The target is a DUF600 family protein from Gammaproteobacteria, possibly a single domain of it. Its site combines a helical face with neighbouring strands and loops, and the binder is an antibody Fv.

Target sequence: MENIDTLYLSIARNIINNTSSSWDSAEINAEVFDGTVKLKGGYHCNNIFTTFKFRHFDRKIISDFESIHLITTENLDNNWNRAKFTLEPSGDFNMEFEWDQELADEIERLNNE

Starting design: VH: QVQLQESGPGLVKPSETLSLTCTVSGFSPKLQLDHWVRQAPGKGLEWLGVIFATGSTEYNTPFTSRLTISVDTSKNQFSLKLSSVTAADTAVYYCARSLLAEGMHWGQGTLVTVSS VL: EIVLTQSPDFQSVTPKEKVTITCRASQSVSKDLHWYQQKPDQSPKLLIKHATTLVSGIPSRFSGSGSGTDFTLTINSLEAEDAATYYCQQDYDFPDTFGQGTKLEIK

Predicted complex (target, then binder):
Amino acid sequence: MENIDTLYLSIARNIINNTSSSWDSAEINAEVFDGTVKLKGGYHCNNIFTTFKFRHFDRKIISDFESIHLITTENLDNNWNRAKFTLEPSGDFNMEFEWDQELADEIERLNNE
Amino acid sequence: QVQLQESGPGLVKPSETLSLTCTVSGFSPKLQLDHWVRQAPGKGLEWLGVIFATGSTEYNTPFTSRLTISVDTSKNQFSLKLSSVTAADTAVYYCARSLLAEGMHWGQGTLVTVSS
Amino acid sequence: EIVLTQSPDFQSVTPKEKVTITCRASQSVSKDLHWYQQKPDQSPKLLIKHATTLVSGIPSRFSGSGSGTDFTLTINSLEAEDAATYYCQQDYDFPDTFGQGTKLEIK
């Protein structure tokens, strides 16, 4: 099991490889469910938001979020299906986890079709 | 601008522990990485390891049994201990800080000689 | 461990000429490759970060190119002060690694 700090660093480096030379903040919103990771996000520069093209990211971003999910949900009381990673050029970051019950209900419905 | 300065004894006896401290001035973000790198006389650069601001470490494989890197965030310092040294550990030792994927900013280096 | 192989190991060059130094990684490092200059008895100095980005204060005759496994440092019009040893370094995956160095001398 990888050190969670190396996973955060890996995500951050992937973001930086996909921003312009001048940027103010970046975010990735992940949905993690049933072995699937779906990503949305982008970065701000001078109050303009540019969305990421995730096909240009190193594919390890997927396994990074999967590993974070495994590490952070080892205790059953702490499950989540959404994560928001935010990063500043300074190297300051934040990771927020959320349980979205509407997402969970939709996944269950689709799995029973 | 980040500035780094190595300090510690320049002479260490074989089988003893090499101990160095790096004092850092400047901003310390969450994703800072603090490195030790060495260079034997006339040789290339050898990465020893890194410590995260959290205290997590990654060591280069040959050093995992002998190397300890630690951090004291209250003093803006990080340190190196390398045990059981031999003449092969004689080198200039550099501390460095990197931020994200932006490369390293280096201290001036300090020569450590391992000799009887 | 990602091995970085530089070429050439050594080059003697006439002033004002173009110099090209290559760095090849044993596996992809994306753009997580940096170039350093080291003069005798000095610490390494960062020239190019993130494969292609010139560091503030570095002369514009230096440039970097590449991504993945093949990277190049170029000095477009060599000056006498550029005599040094040059290293590439990757921080894509631990352990960080350096190329073996390229020593550049002036004829």

All structures and changes in binding described here are computed, and none is confirmed by measurement. Numbering is sequential along each chain. Binder residues are marked VH or VL, and unmarked residues belong to the target.

## Step 1

Problem: Determine whether changing VH lysine 30 to arginine (CDR-H1) and VH alanine 101 to asparagine (CDR-H3) retains, exceeds, or falls short of the starting design's predicted binding.

Solution: It roughly retains it. Like the lysine, VH Arg30 rests against Phe93 and hydrogen-bonds to its backbone, but the bond to Asp92 disappears. VH Asn101 adds a bond to Asn17, perhaps offsetting that loss. Neither substitution is kept.

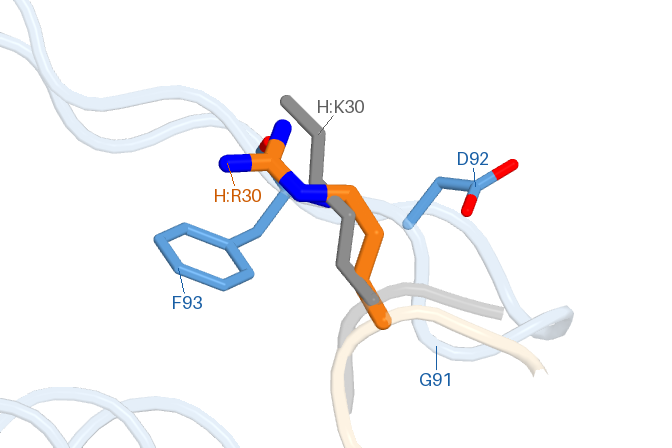
VH lysine 30 to arginine beside Gly91, Asp92 and Phe93, with the old side chain gray, the new one orange and target residues blue. Throughout, dashed lines are the polar contacts of just the one model drawn; the text follows the consensus of the predictions, so the two can differ.

## Step 2

Problem: A colleague expects VH phenylalanine 52 to asparagine (CDR-H2) with VL phenylalanine 94 to tyrosine (CDR-L3) to weaken binding. Does the prediction agree?

Solution: Yes, by a wide margin, so the start stands. VH Phe52 lies against Asp5, Thr6 and Leu9, and VL Phe94 against Thr6. The variant cannot be placed reliably on the target, so lost aromatic packing is only a plausible cause.

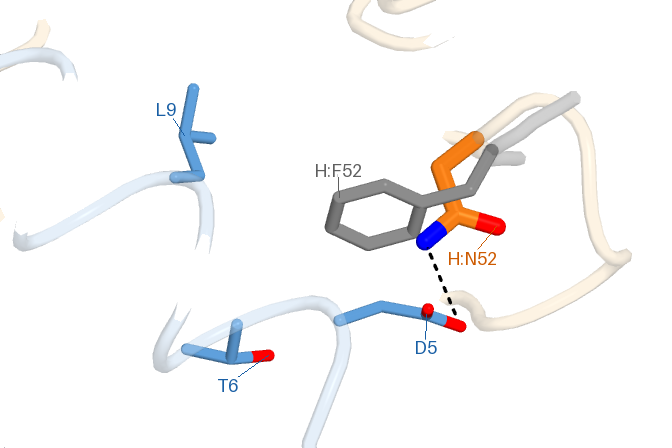
VH phenylalanine 52 to asparagine, near Asp5, Thr6 and Leu9.

## Step 3

Problem: What would you expect from VH lysine 30 to phenylalanine with VH threonine 54 to lysine (CDR-H2)?

Solution: Expect weaker binding. VH Phe30 touches Asp92, but its ring cannot hydrogen-bond to the Phe93 backbone. VH Lys54 only grazes Asp5 despite their opposite charges, giving up the threonine's hydrogen bond. Either loss could matter, and both substitutions are dropped.

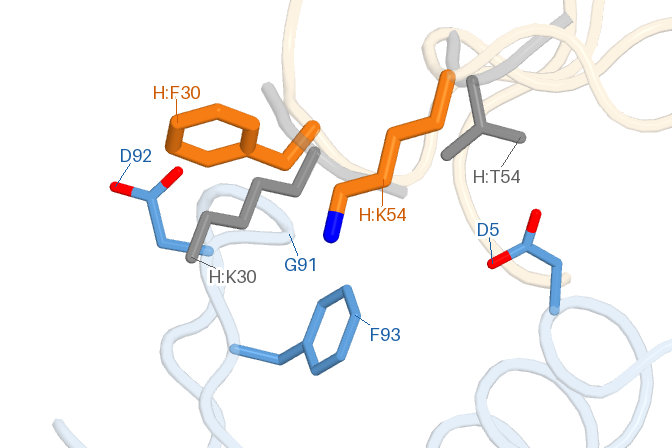
VH lysine 30 to phenylalanine and VH threonine 54 to lysine, with Asp5, Asp92 and Phe93.

## Step 4

Problem: Is VH phenylalanine 52 to aspartate with VH glutamate 58 to phenylalanine, both in CDR-H2, worth pursuing?

Solution: No, predicted binding is far worse. Both original residues contact Thr6, and the variant yields no trustworthy model of the complex. Aspartate would remove the ring covering Leu9 and bring negative charge near Asp5, which may explain the result.

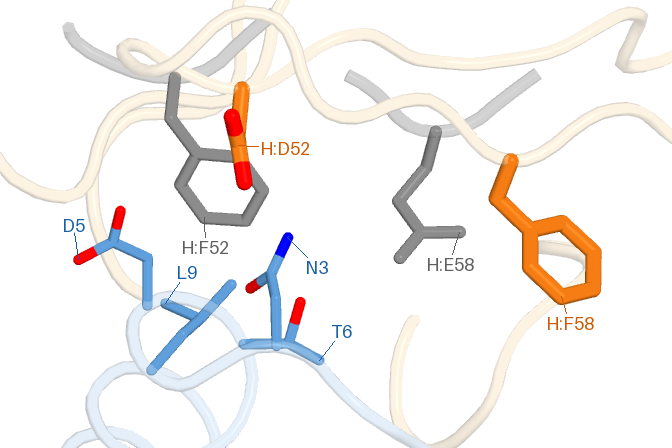
VH phenylalanine 52 to aspartate and VH glutamate 58 to phenylalanine, with Asp5, Thr6 and Leu9.

## Step 5

Problem: Does VH phenylalanine 52 to serine with VH leucine 99 to histidine (CDR-H3) enhance binding?

Solution: No, it reduces modelled binding. VH Ser52 hydrogen-bonds to Asp5 but no longer reaches Thr6 or Leu9, suggesting that a small polar group cannot replace the ring. However, VH His99 also loosens contact with Ser90, and VH Lys30 loses its hydrogen bonds. The start remains in place.

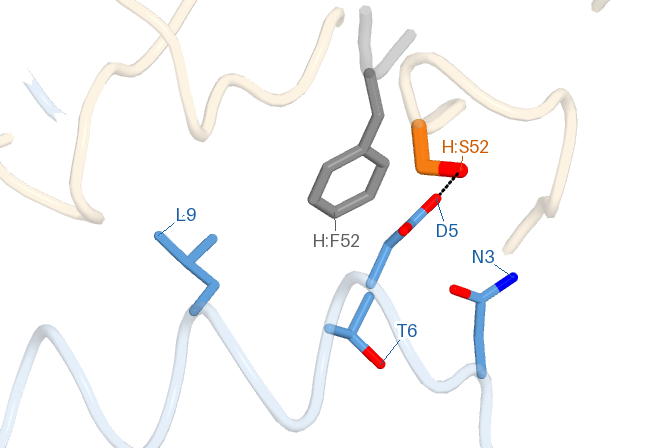
VH phenylalanine 52 to serine, near Asp5, Thr6 and Leu9.

## Step 6

Problem: Determine whether VH lysine 30 to aspartate with VL serine 30 to glycine (CDR-L1) retains, exceeds, or falls short of the start's predicted binding.

Solution: It retains it, approximately. VH Asp30 preserves the bonds to Asp92 and Phe93, which may make the nearby negative charge of Asp92 tolerable. VL Gly30 gives up the serine's bond to Asn17. The pair is not carried forward.

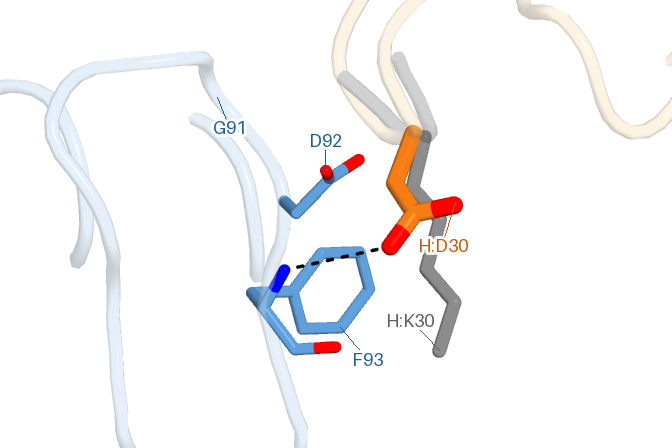
VH lysine 30 to aspartate, beside Gly91, Asp92 and Phe93.

## Step 7

Problem: Is it true, as a colleague thinks, that VH proline 29 to serine (CDR-H1) with VL serine 30 to arginine weakens binding?

Solution: No, predicted binding is stronger. VH Ser29 hydrogen-bonds to the Ser90 backbone, which proline's side chain cannot do. The long VL Arg30 trades the Asn17 bond for one to the His56 backbone and reaches acidic Asp58. VH Leu31 and VH Leu100 also gain hydrophobic contacts. Either substitution may be responsible, and together they form the best design so far.

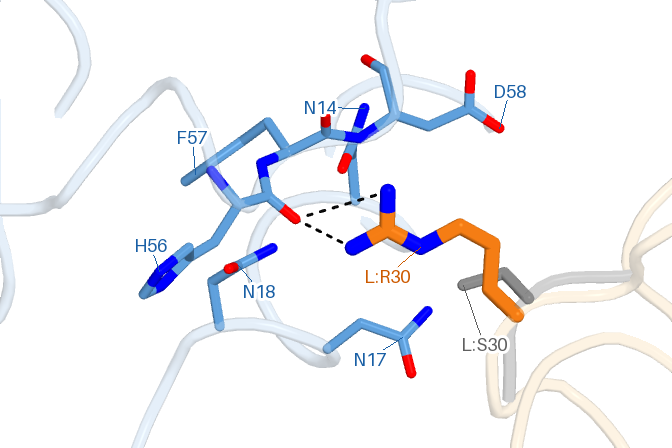
VL serine 30 to arginine, with Asn17, His56 and Asp58.

## Step 8

Problem: What would you expect from adding VH lysine 30 to glutamine and VH alanine 101 to glycine?

Solution: Expect stronger binding. VH Gln30 keeps the lysine's hydrogen bonds and adds packing against Asp92. VH Gly101 gives up alanine's contact with Pro89, but its flexibility may help the loop settle. Elsewhere, the VL Lys31 backbone gains a bond to Asn17. Both substitutions are kept.

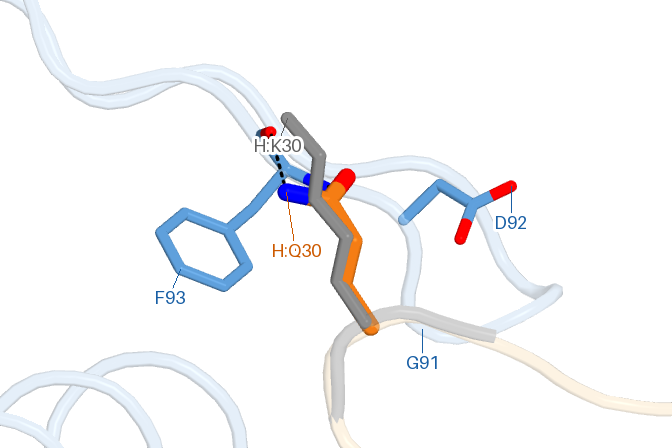
VH lysine 30 to glutamine, beside Gly91, Asp92 and Phe93.

## Step 9

Problem: Is VH threonine 54 to serine with VH glycine 101 to alanine worth pursuing?

Solution: No, it is predicted to bind worse than the best design so far. VH Ser54 still bonds to Asp5 but, lacking threonine's methyl group, no longer packs against it. VH Ala101 meets Arg13 while VH Leu100 loses that contact, hinting at a shifted loop. The two effects cannot be separated.

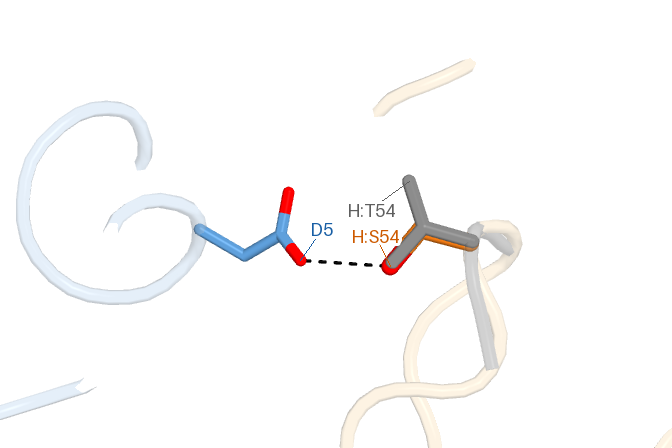
VH threonine 54 to serine, next to Asp5.

## Step 10

Problem: Does VL arginine 30 to tyrosine with VL aspartate 91 to isoleucine (CDR-L3) enhance binding?

Solution: No, computed binding is about the same. VL Tyr30 keeps the His56 bond and adds contacts with Asn17, Asn18 and Phe57. VL Ile91 still bonds to Arg13 through its backbone but forfeits the salt bridge. Gains and losses may cancel, and neither substitution is kept.

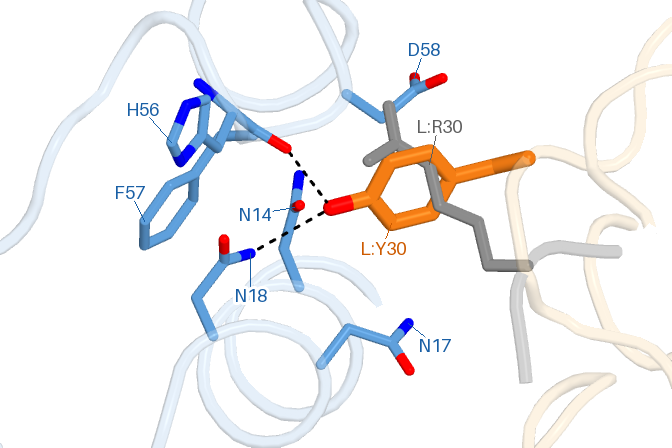
VL arginine 30 to tyrosine, with Asn17, Asn18, His56, Phe57 and Asp58.

## Step 11

Problem: Determine whether VH leucine 31 to phenylalanine (CDR-H1) with VH threonine 57 to asparagine (CDR-H2) retains, exceeds, or falls short of the predicted binding of the best design so far.

Solution: It falls short and is set aside. VH Phe31 adds Ala12, Phe85 and Leu87 to the leucine's contacts, while VH position 57 only brushes Asn3 either way. Packing is lost at VH Ser56, VH Leu100 and VL Tyr92, so the larger ring may unseat other loops.

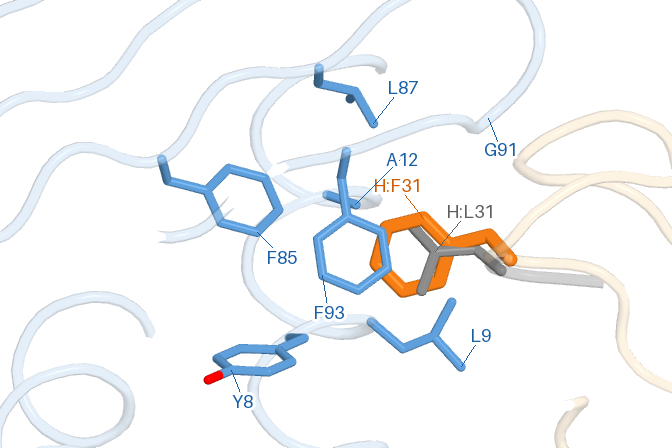
VH leucine 31 to phenylalanine, among Tyr8, Leu9, Ala12, Phe85, Leu87 and Phe93.

## Step 12

Problem: A colleague suspects that VH serine 29 to isoleucine with VH leucine 100 to tryptophan (CDR-H3) binds more poorly. Do you agree?

Solution: Yes, predicted binding is much poorer. VH Ile29 has no hydroxyl to bond with Ser90. VH Trp100 leaves Ala12 and Arg13 for Trp23, Pro89 and Ser90, possibly because it is too bulky for the leucine's place. Other CDR-H1 contacts disappear too, and the pair is dropped.

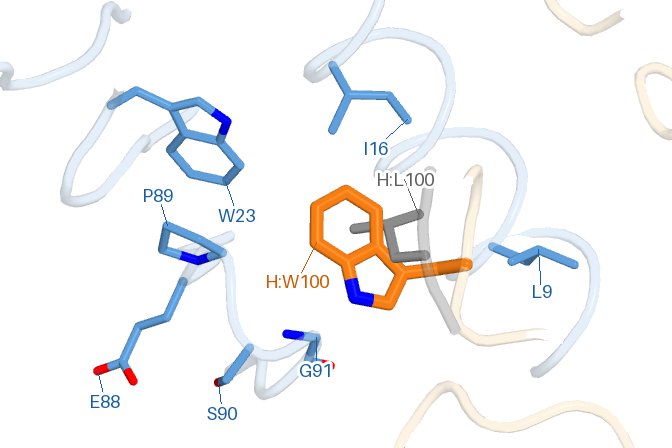
VH leucine 100 to tryptophan, with Ile16, Trp23, Pro89 and Ser90.

## Step 13

Problem: What would you expect from VH serine 29 to lysine with VH glycine 101 to arginine?

Solution: Expect far weaker binding. VH Lys29 loses the Ser90 bond. VH Arg101 bonds to Asn17 but brings positive charge against Arg13, while VH Leu100 loses Ala12 and Arg13. Crowding, repulsion or the missing bond could each contribute. The best design so far is unchanged.

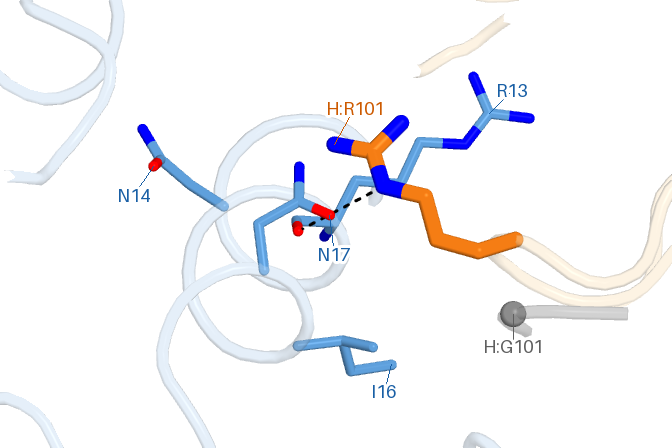
VH glycine 101 to arginine, near Arg13, Ile16 and Asn17.

## Step 14

Problem: Is VH glutamate 58 to lysine with VL leucine 33 to phenylalanine (CDR-L1) worth pursuing?

Solution: Yes, it is predicted to bind better, and both are kept. Their direct contacts do not explain why: VH Lys58 touches Thr6 less than glutamate does, and VL position 33 has no lasting target contact before or after. Lysine may suit the acidic region around Asp5, or the effect may be indirect, since VL His50 gains a bond to the Ile16 backbone.

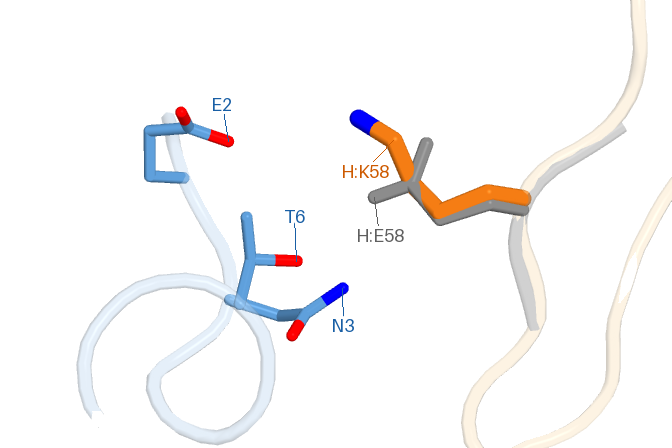
VH glutamate 58 to lysine, near Glu2, Asn3 and Thr6.

## Step 15

Problem: Does VH leucine 31 to lysine with VH serine 56 to asparagine (CDR-H2) enhance binding?

Solution: No, it reduces predicted binding. VH Asn56 preserves the bond to Asp5, but VH Lys31 leaves Tyr8 and Leu9, probably because charge is unwelcome on that hydrophobic patch. Neighbouring bonds to Ser90 and Asp92 also vanish. Neither substitution is kept.

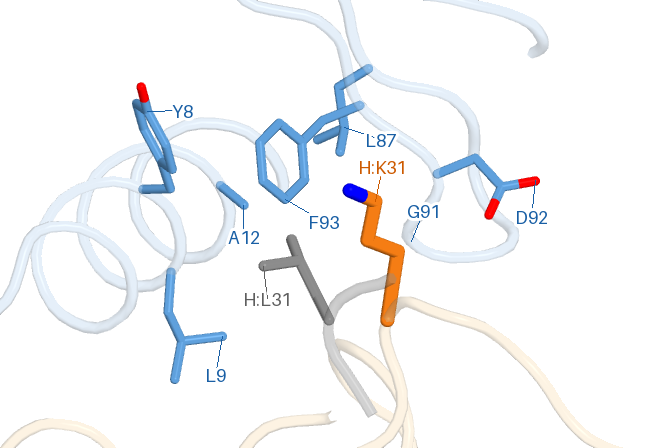
VH leucine 31 to lysine, with Tyr8, Leu9, Gly91, Asp92 and Phe93.

## What the target wants

The best design overall comes from step 14 and is predicted to bind far better than the start. It carries VH Ser29, VH Gln30, VH Lys58, VH Gly101, VL Arg30 and VL Phe33.

Final design: VH: QVQLQESGPGLVKPSETLSLTCTVSGFSSQLQLDHWVRQAPGKGLEWLGVIFATGSTKYNTPFTSRLTISVDTSKNQFSLKLSSVTAADTAVYYCARSLLGEGMHWGQGTLVTVSS VL: EIVLTQSPDFQSVTPKEKVTITCRASQSVRKDFHWYQQKPDQSPKLLIKHATTLVSGIPSRFSGSGSGTDFTLTINSLEAEDAATYYCQQDYDFPDTFGQGTKLEIK

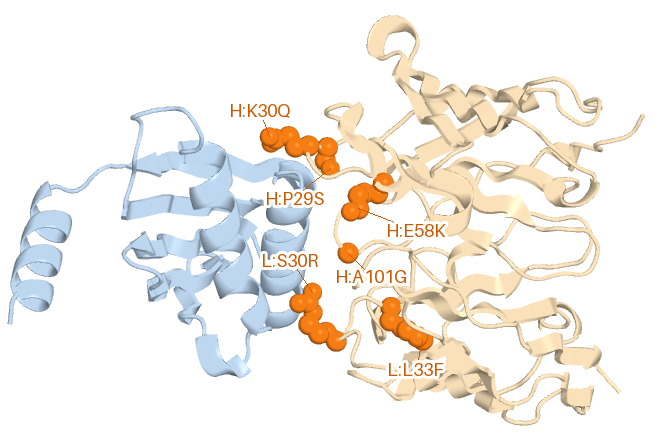
The final complex, with the target pale blue, the binder pale orange and side chains that differ from the start as orange spheres.

Because substitutions come in pairs, preferences at single positions are inferences. The predictions favor a hydrophobic centre, with VH Phe52 over Thr6 and Leu9, VH Leu31 against Tyr8 and Phe93, and VH Leu100 against Ala12, Ile16 and Leu87.

Around that centre they favor hydrogen-bonding side chains: VH Ser29 and VH Gln30 for the backbone of Ser90 and Phe93, and VH Thr54 and VH Ser56 for Asp5. VL Arg30 and VL Asp91 form salt bridges with Asp58 and Arg13, although tyrosine and isoleucine together serve about as well. Glycine appears to suit VH position 101, and lysine VH position 58.

The predictions disfavor variants with small polar residues at VH position 52, larger rings in place of either central leucine, lysine at VH position 31, arginine at VH position 101, or no hydroxyl at VH position 29. Extra contacts at one residue seem to help little when the rest of the interface loses its fit.